Design review of a minibinder against a bacterial DUF488 protein

The target was a bacterial DUF488 domain-containing protein with this sequence: MPVALKRAYDKPSLSDGQRVLVDRLWPRGISKDKARIDQWLKNLAPSDTLRKWFHANGNWNVFKKRYFKELSTGEASADLETLYHLLSEHPKVTLVYSSKNTEQNNAVALKELLEGMKKPPTSSGPAKAAAASGRVAKRRPVS

The starting design was a 68-residue helical minibinder: SFRRAPRRIAFIYHIFARAMPGIARHPRLQREFRRFRRARARARSERGLRRAHRAGQRFLDVLLEGMD

Computed backbone of the complex, before any changes:
């Protein structure tokens, strides 16, 4: 399901369609009238613990794994179900986020989940080898 | 109630299954997803739904373990 992304601090457009805020806190310095947020699904935000961990460690793949686990239970899972239904009800949905890191944030992870990930899972993870690079170096599994 | 809760539980794990390309070619993921689907289909009570949810969590753990 195609999903668009836009920073809360970038100008809204009618082409954004349904604008869904996926942060826990409202964007600082933006009024509700100017933000034009149609849905605020704050339980899609990563936990404060996970957000602080990612800030300190920077491991994107580990962040995504932990974040997806959080999305599978509790209020996060209810908000994920709501988002999935919004995608079926509207021709265009844009996830709005505040992070300055436009490539590695929860909205990017949600987009990957909803559109489908590009790389198949490996049958076993060489976790020790992957820790040295920190890069996504997915290679085709050999069975 | 039981009927409404089961739909949410089933829906979440189908989102994750749909998100992972090539899942049909991973026998361990296929086995765990089938175990979840069977547990969900058999669930007639809150106890059965909790069992299905645990099977779904096991499927998800295997899926996430395999992510790069």
């Amino acid at each position: 399901m195609p999903v668009a992304l836009k920073r809360a601090y970038d100008k809204p457009s009618l082409s954004d369609g349904q604008r869904v805020l996926v942060d826990r806190l409202w964007p600082r310095g933006i009024s509700k009238d100017k933000a034009r947020i149609d849905q605020w699904l704050k339980n899609l935000a990563p936990s404060d613990t996970l957000r602080k961990w990612f800030h300190a460690n920077g491991n994107w793949n580990v962040f995504k794994k932990r974040y997806f686990k959080e999305l599978s239970t509790g209020e996060a899972s209810a908000d994920l179900e709501t988002l999935y239904h919004l995608l079926s009800e509207h021709p265009k949905v844009t996830l709005v986020y505040s992070s300055k890191n436009t490539e590695q944030n929860n909205a990017v992870a949600l987009k990957e989940l909803l559109e489908g990930m590009k790389k198949p899972p490996t049958s076993s993870g060489p976790a020790k080898a992957a820790a040295a690079s920190g890069r996504v170096a997915k290679r085709r599994p050999v069975s | 109630s039981f009927r409404r809760a089961p739909r949410r539980i089933a829906f979440i794990y189908h989102i994750f299954a749909r998100a992972m390309p090539g899942i049909a070619r991973h026998p361990r993921l296929q086995r765990e997803f089938r175990r979840f689907r069977r547990a969900r289909a058999r669930a007639r009570s809150e106890r059965g739904l909790r069992r299905a949810h645990r099977a779904g969590q096991r499927f998800l753990d295997v899926l996430l373990e395999g992510m790069d």

The site centered on a hydrophobic patch formed by the target's F68, L80, Y84, L113 and M117, bordered by K65, K69, S72, S77 and E81. The binder's first helix covered it with F11, I12, I15, F16 and A19, while its fourth helix met the target's K65 to S72 stretch with Q57, L60, D61, L64 and M67. All structures and binding outcomes here were computed, not measured. Each trial mutated the working design, meaning the best one up to that point.

Trial 1 set I15F, F16Y and A19Y against the starting design, and predicted binding was far weaker. Binder I15 had rested on target L80 and Y84, F16 on F68, S72 and L113, and A19 on L113, with a backbone hydrogen bond to M117. The variant had no reliable pose. Three enlarged side chains may have crowded the patch, though none could be blamed alone.

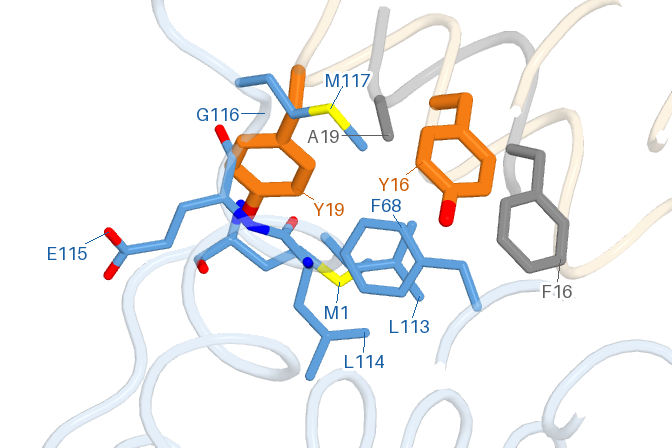
F16Y and A19Y on the earlier pose near target F68, L113 and M117, with old side chains gray, new ones orange and target residues blue. Throughout, dashed lines are the polar contacts of just the one model drawn; the text goes by what most predictions agree on, which may be fewer bonds.

In trial 2, the model indicated that R3A, I15F and S45D likely enhanced binding. Binder F15 kept the isoleucine's contacts with target L80 and Y84 and also reached L113 and L114. The pose shifted, bringing binder F11 onto target L80 and away from H85. Positions 3 and 45 made no lasting contact, so the ring's wider hydrophobic coverage was the likeliest cause, although it was not tested alone. All three mutations were carried forward.

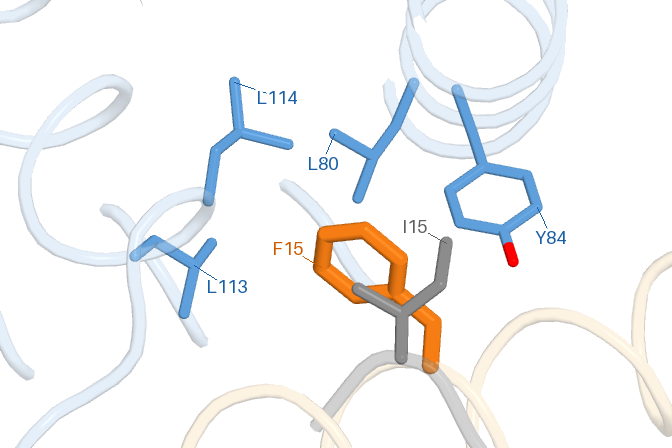
I15F among target L80, Y84, L113 and L114.

Predicted affinity following R8L, F15M and A19K in trial 3 turned out far lower, with no dependable pose. Leucine could not keep binder R8's salt bridge to target E81, methionine gave up the ring at 15, and lysine put a long, charged chain where A19 had met target L113. Any of these could have contributed.

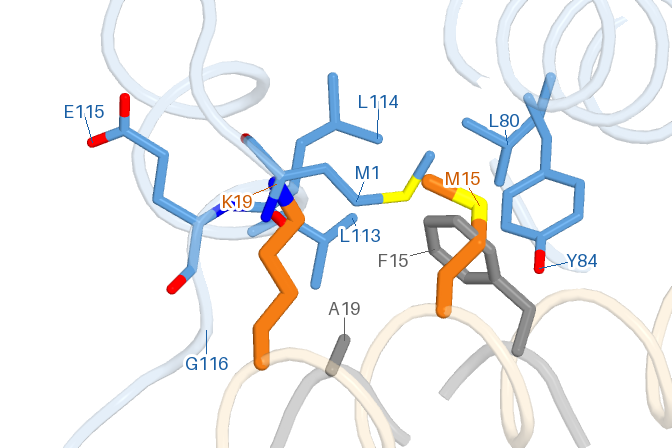
F15M and A19K on the earlier pose near target L80, Y84 and L113.

Trial 4 placed A19K and G22K on the binder, and computed binding fell far below the working design's. The variant could not be placed with confidence. Binder G22 had made no steady contact, whereas A19 sat close enough to hydrogen-bond with the target backbone, which suggested too little room there for lysine.

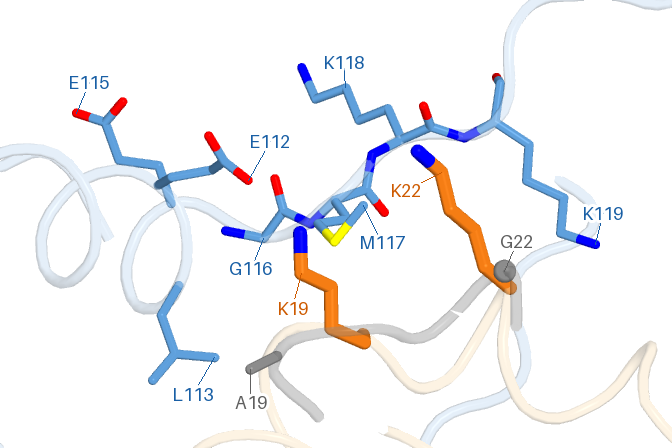
A19K and G22K on the earlier pose near target L113, M117 and K119.

When R8I and R25K were applied in trial 5, modelled binding went sharply down. Binder R8 had lain against target S77 and A78 and paired with E81, while R25 had no stable contact. No trustworthy pose emerged, but since R25K was conservative, losing the arginine at 8 seemed the more probable cause.

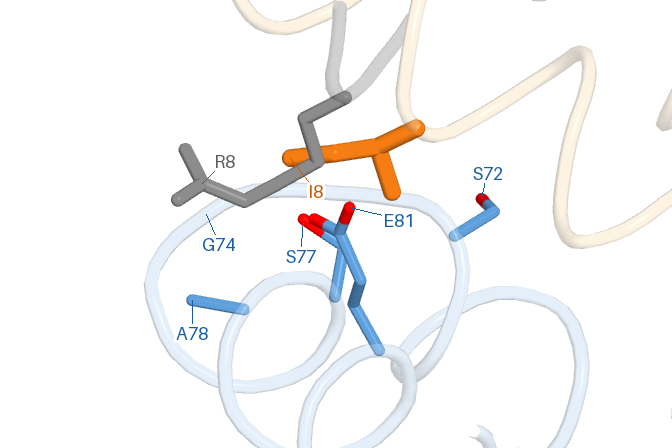
R8I on the earlier pose near target S77, A78 and E81.

Against the working design, S1A, I12M and M67F in trial 6 were predicted to lose heavily. Binder I12 had fitted against target S72, S77 and L80, and M67 against K65, F68 and M117; S1 lay outside the interface. The new pose was uncertain. Both interface mutations stayed hydrophobic, so shape may have mattered at one or both.

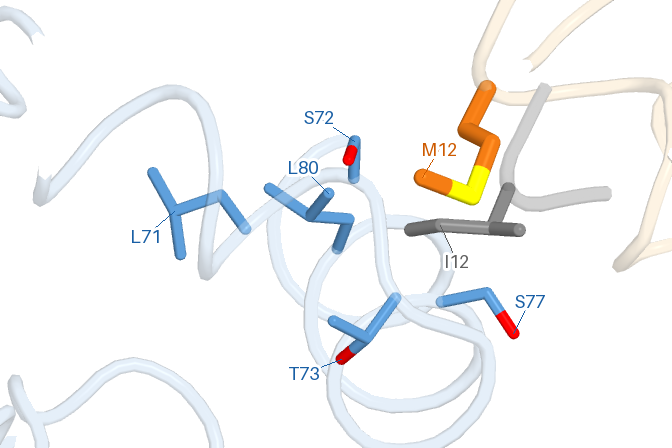
I12M beside target S72, S77 and L80.

Trial 7 compared F15Y, R18G and F33L with the working design, and predicted binding was much weaker, with no settled pose. Tyrosine added a hydroxyl where binder F15 met target L80, Y84, L113 and L114, plausibly a costly place to bury a polar group. Binder R18 had only grazed Y84, but glycine could have loosened the first helix. Binder F33 had no steady contact.

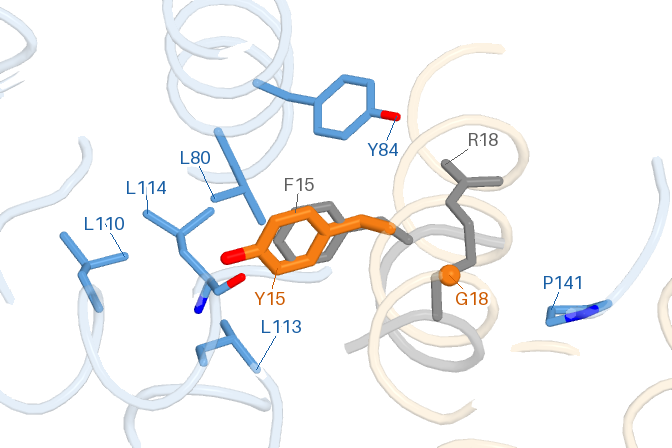
F15Y and R18G on the earlier pose near target L80, Y84, L113 and L114.

According to the model, F11L, R37E and Q57I in trial 8 likely diminished binding greatly. Binder F11 had covered target L80, E81 and Y84, and Q57 had hydrogen-bonded to K69 and S72; R37 had no regular partner. Without a reliable pose, the inference was that leucine covered less surface, that isoleucine forfeited the hydrogen bonds, or both.

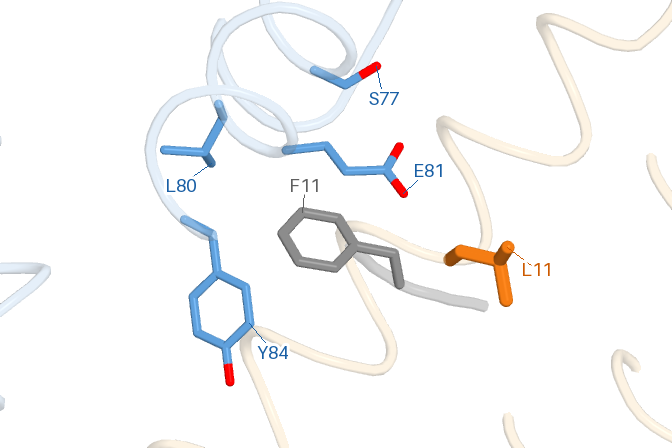
F11L on the earlier pose near target L80, E81 and Y84.

Computed affinity after A19E, F33W and D68E in trial 9 came out far lower. In a shifted pose, binder E19 only brushed target residues L113 to K118, losing alanine's packing and backbone hydrogen bond, and binder M20 left target F68. Binder E68 gained a salt bridge to target K65, and W33 made no steady contact. The new charge pair apparently could not offset a carboxylate beside the hydrophobic patch.

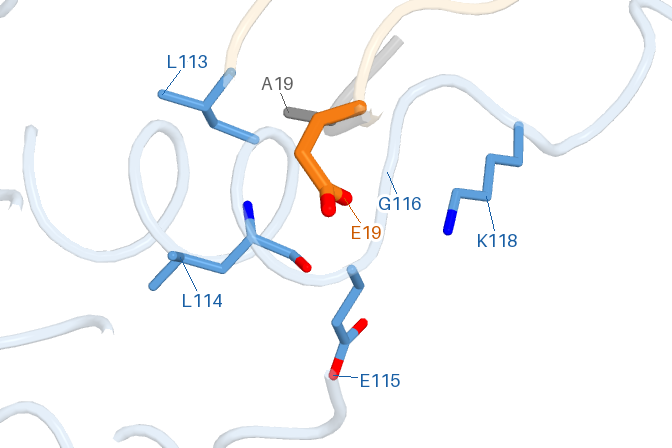
A19E beside target L113, L114, E115, G116 and K118.

With F16M and R18K on the binder in trial 10, predicted binding dropped steeply. Binder F16 had sat among target F68, S72 and L113, while R18 only skimmed Y84. The pose was unresolved, but trading a rigid aromatic ring for a flexible chain looked the costlier change.

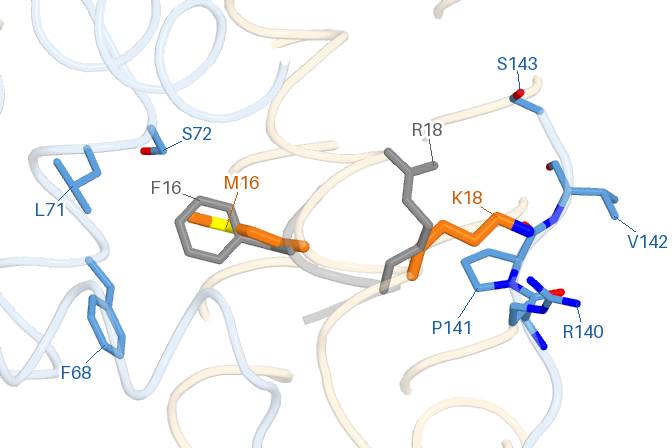
F16M and R18K on the earlier pose near target F68, S72 and P141.

Once Y13S and A17R were applied in trial 11, binding was expected to go far down. Binder Y13 had lightly touched target S72, A17 had no lasting contact, and the variant lacked a credible pose. The contacts did not explain the loss; these first-helix residues may have supported the binder's own fold.

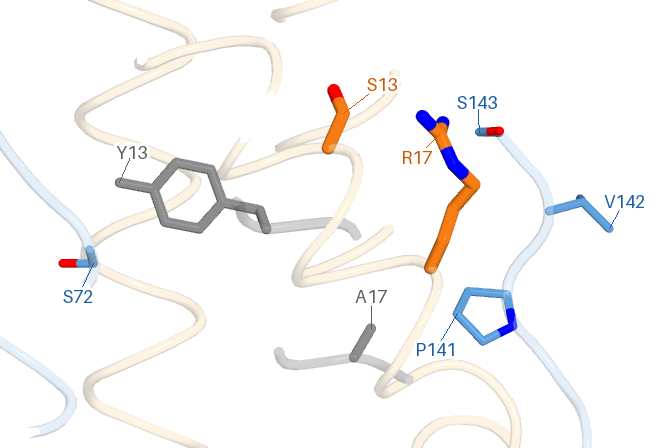
Y13S and A17R on the earlier pose near target S72, P141, V142 and S143.

Against the working design, F11M, F15M and H53Y in trial 12 lost by a wide predicted margin and gave no secure pose. Binder F11 and F15 had both pressed on target L80 and Y84, whereas H53 just reached S72 and T73. Methionines probably replaced the two broad rings poorly, though the tyrosine could not be excluded.

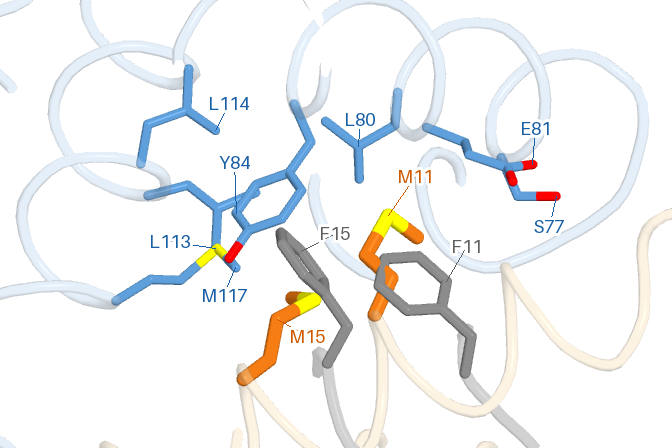
F11M and F15M near target L80, Y84, L113 and L114.

Trial 13 set P6L, I23Q and R25S against the working design, and predicted binding was stronger. None of these positions held a steady target contact before or after, although binder M67 gained one with target K64. The contacts offered little explanation; removing proline may have steadied the first helix. All three mutations joined the working design.

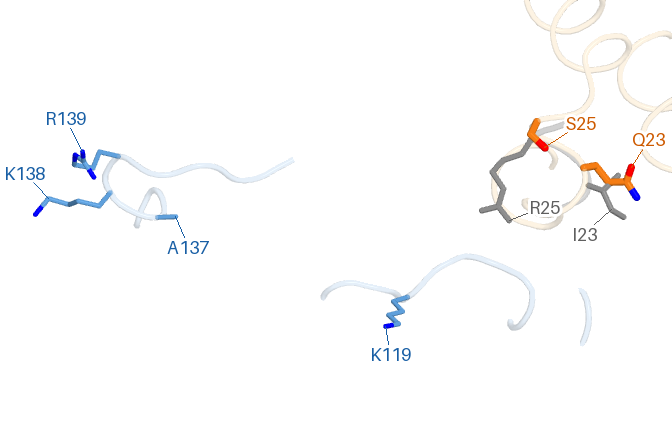
I23Q and R25S with target K119, A137, K138 and R139.

In trial 14, the model suggested that I12L, R18E and L64I reduced binding severely. Each kept its target partners: S72 and S77 for binder L12, M117 for E18, and F68 and K69 for I64. The pose shifted, however. Binder Q57 lost its hold on target K69 and binder M20 left F68, while binder E65 gained a backbone hydrogen bond to target K65. Altered branching or the reversed charge may have disturbed the fit.

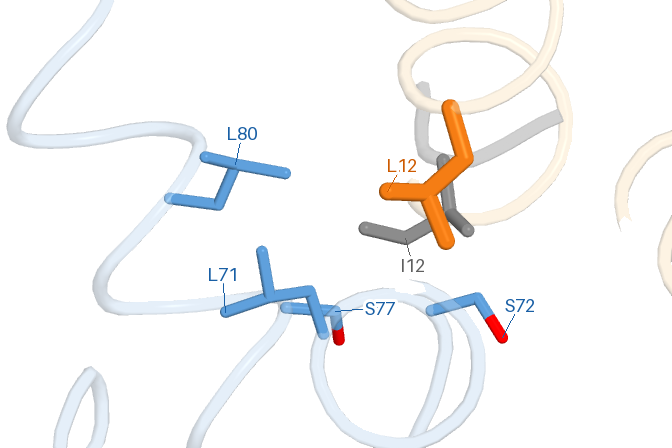
I12L beside target L71, S72, S77 and L80.

Predicted affinity following F15I, F16L and A19I in trial 15 was far lower, and the pose was unreliable. Binder F15 had by then spanned target L80, Y84, L113, L114 and M117, with F16 and A19 also meeting L113. Shrinking both rings and enlarging the alanine kept this face hydrophobic, which suggested that hydrophobicity alone was insufficient.

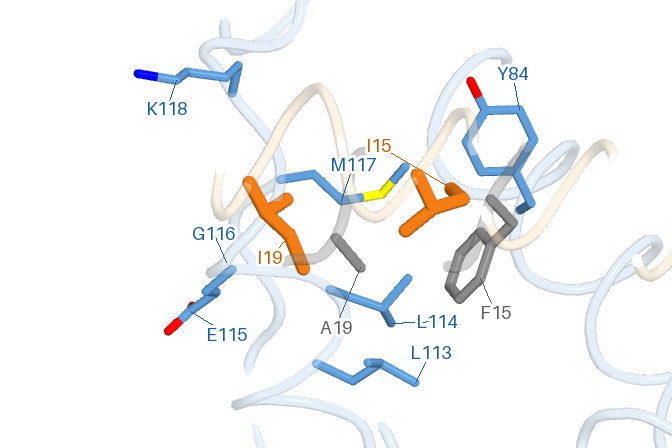
F15I and A19I on the earlier pose near target Y84, L113 and M117.

Trial 16 put A5R, A17P and G66L on the binder, and computed binding was down sharply, with no convincing pose. None of the original residues had a steady target contact to lose. Proline at 17 may have broken the first helix right beside binder F15 and F16.

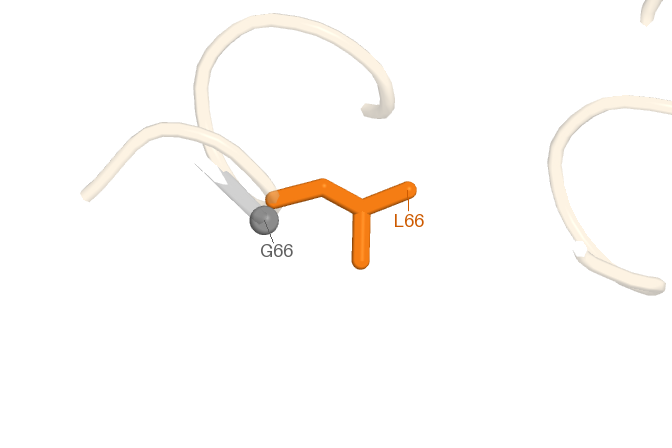
G66L on the earlier pose, with no target residue close enough to draw.

When R40L and G66L were applied in trial 17, predicted binding stayed about flat. Binder L40 grazed target R139 and L66 found no steady partner. Binder L64 gained a backbone hydrogen bond to target K65, while binder Q57 lost its packing against K69. Neither mutation was kept, but the tolerance of G66L here pointed to A17P or A5R in the previous trial.

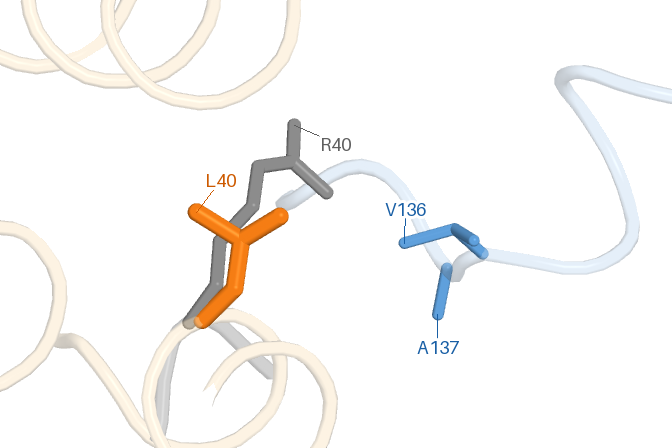
R40L near target V136 and A137, with the old binder laid onto the new pose.

Against the working design, L29G and R40L in trial 18 won on predicted binding. Neither third-helix position had a lasting target contact before or after. The pose shifted, and binder M20 moved from target F68 to L113, so any benefit seemed indirect and could not be assigned to either mutation. Both were kept.

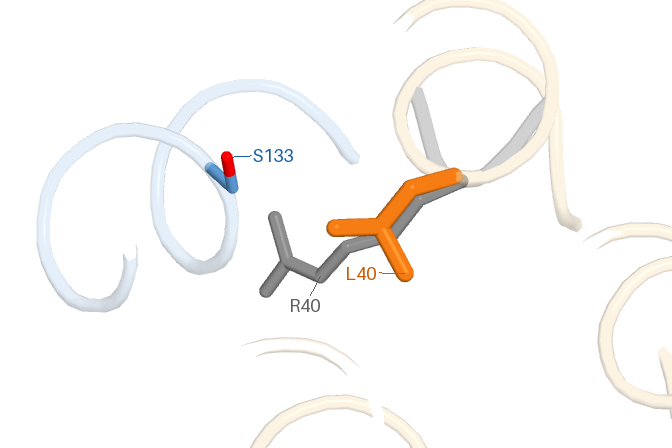
R40L near target S133, with the old binder laid onto the new pose.

The design from trial 18 was the best overall, with a confidently modelled interface and far better predicted binding than the start. It carried R3A, P6L, I15F, I23Q, R25S, L29G, R40L and S45D: SFARALRRIAFIYHFFARAMPGQASHPRGQREFRRFRRALARARDERGLRRAHRAGQRFLDVLLEGMD

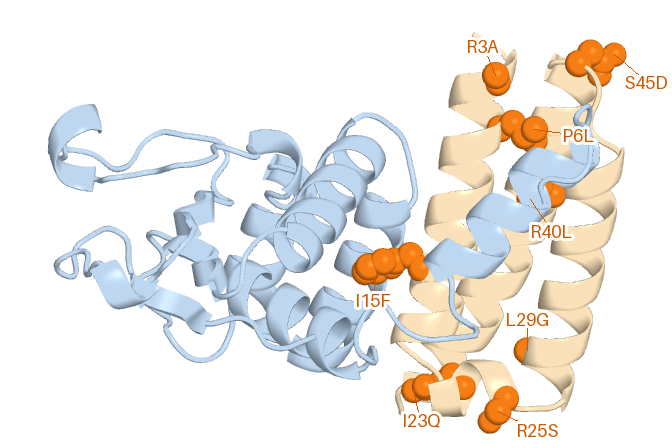
The final complex, with the target pale blue, the binder pale orange and side chains that differ from the start as orange spheres.

The predictions favored three phenylalanines on the binder's first helix: F11 on target L80, E81 and Y84, F15 reaching from L80 and Y84 to L113, L114 and M117, and F16 on F68, S72 and L113. Alongside them they favored isoleucine at 12, a small alanine at 19 and arginines at 8 and 18. In the final model, binder R18 hydrogen-bonded to target Y84, and R8 lay on A78 without its earlier salt bridge. On the fourth helix, polar Q57 and acidic D61 held target K69, while hydrophobic L60, L64 and M67 together covered target K64, K65, F68 and K69. The binder's terminal D68 paired with target K65.

The predictions disfavored designs that replaced those phenylalanines, put bulk or charge at 19, made position 8 hydrophobic, reshaped I12, or introduced proline or glycine late in the first helix. Every trial combined mutations, so these single-position preferences remained inferences. Apart from I15F, the retained mutations lay at positions without steady target contacts when they were made, so the predictions favored preserving the aromatic face and varying the scaffold around it.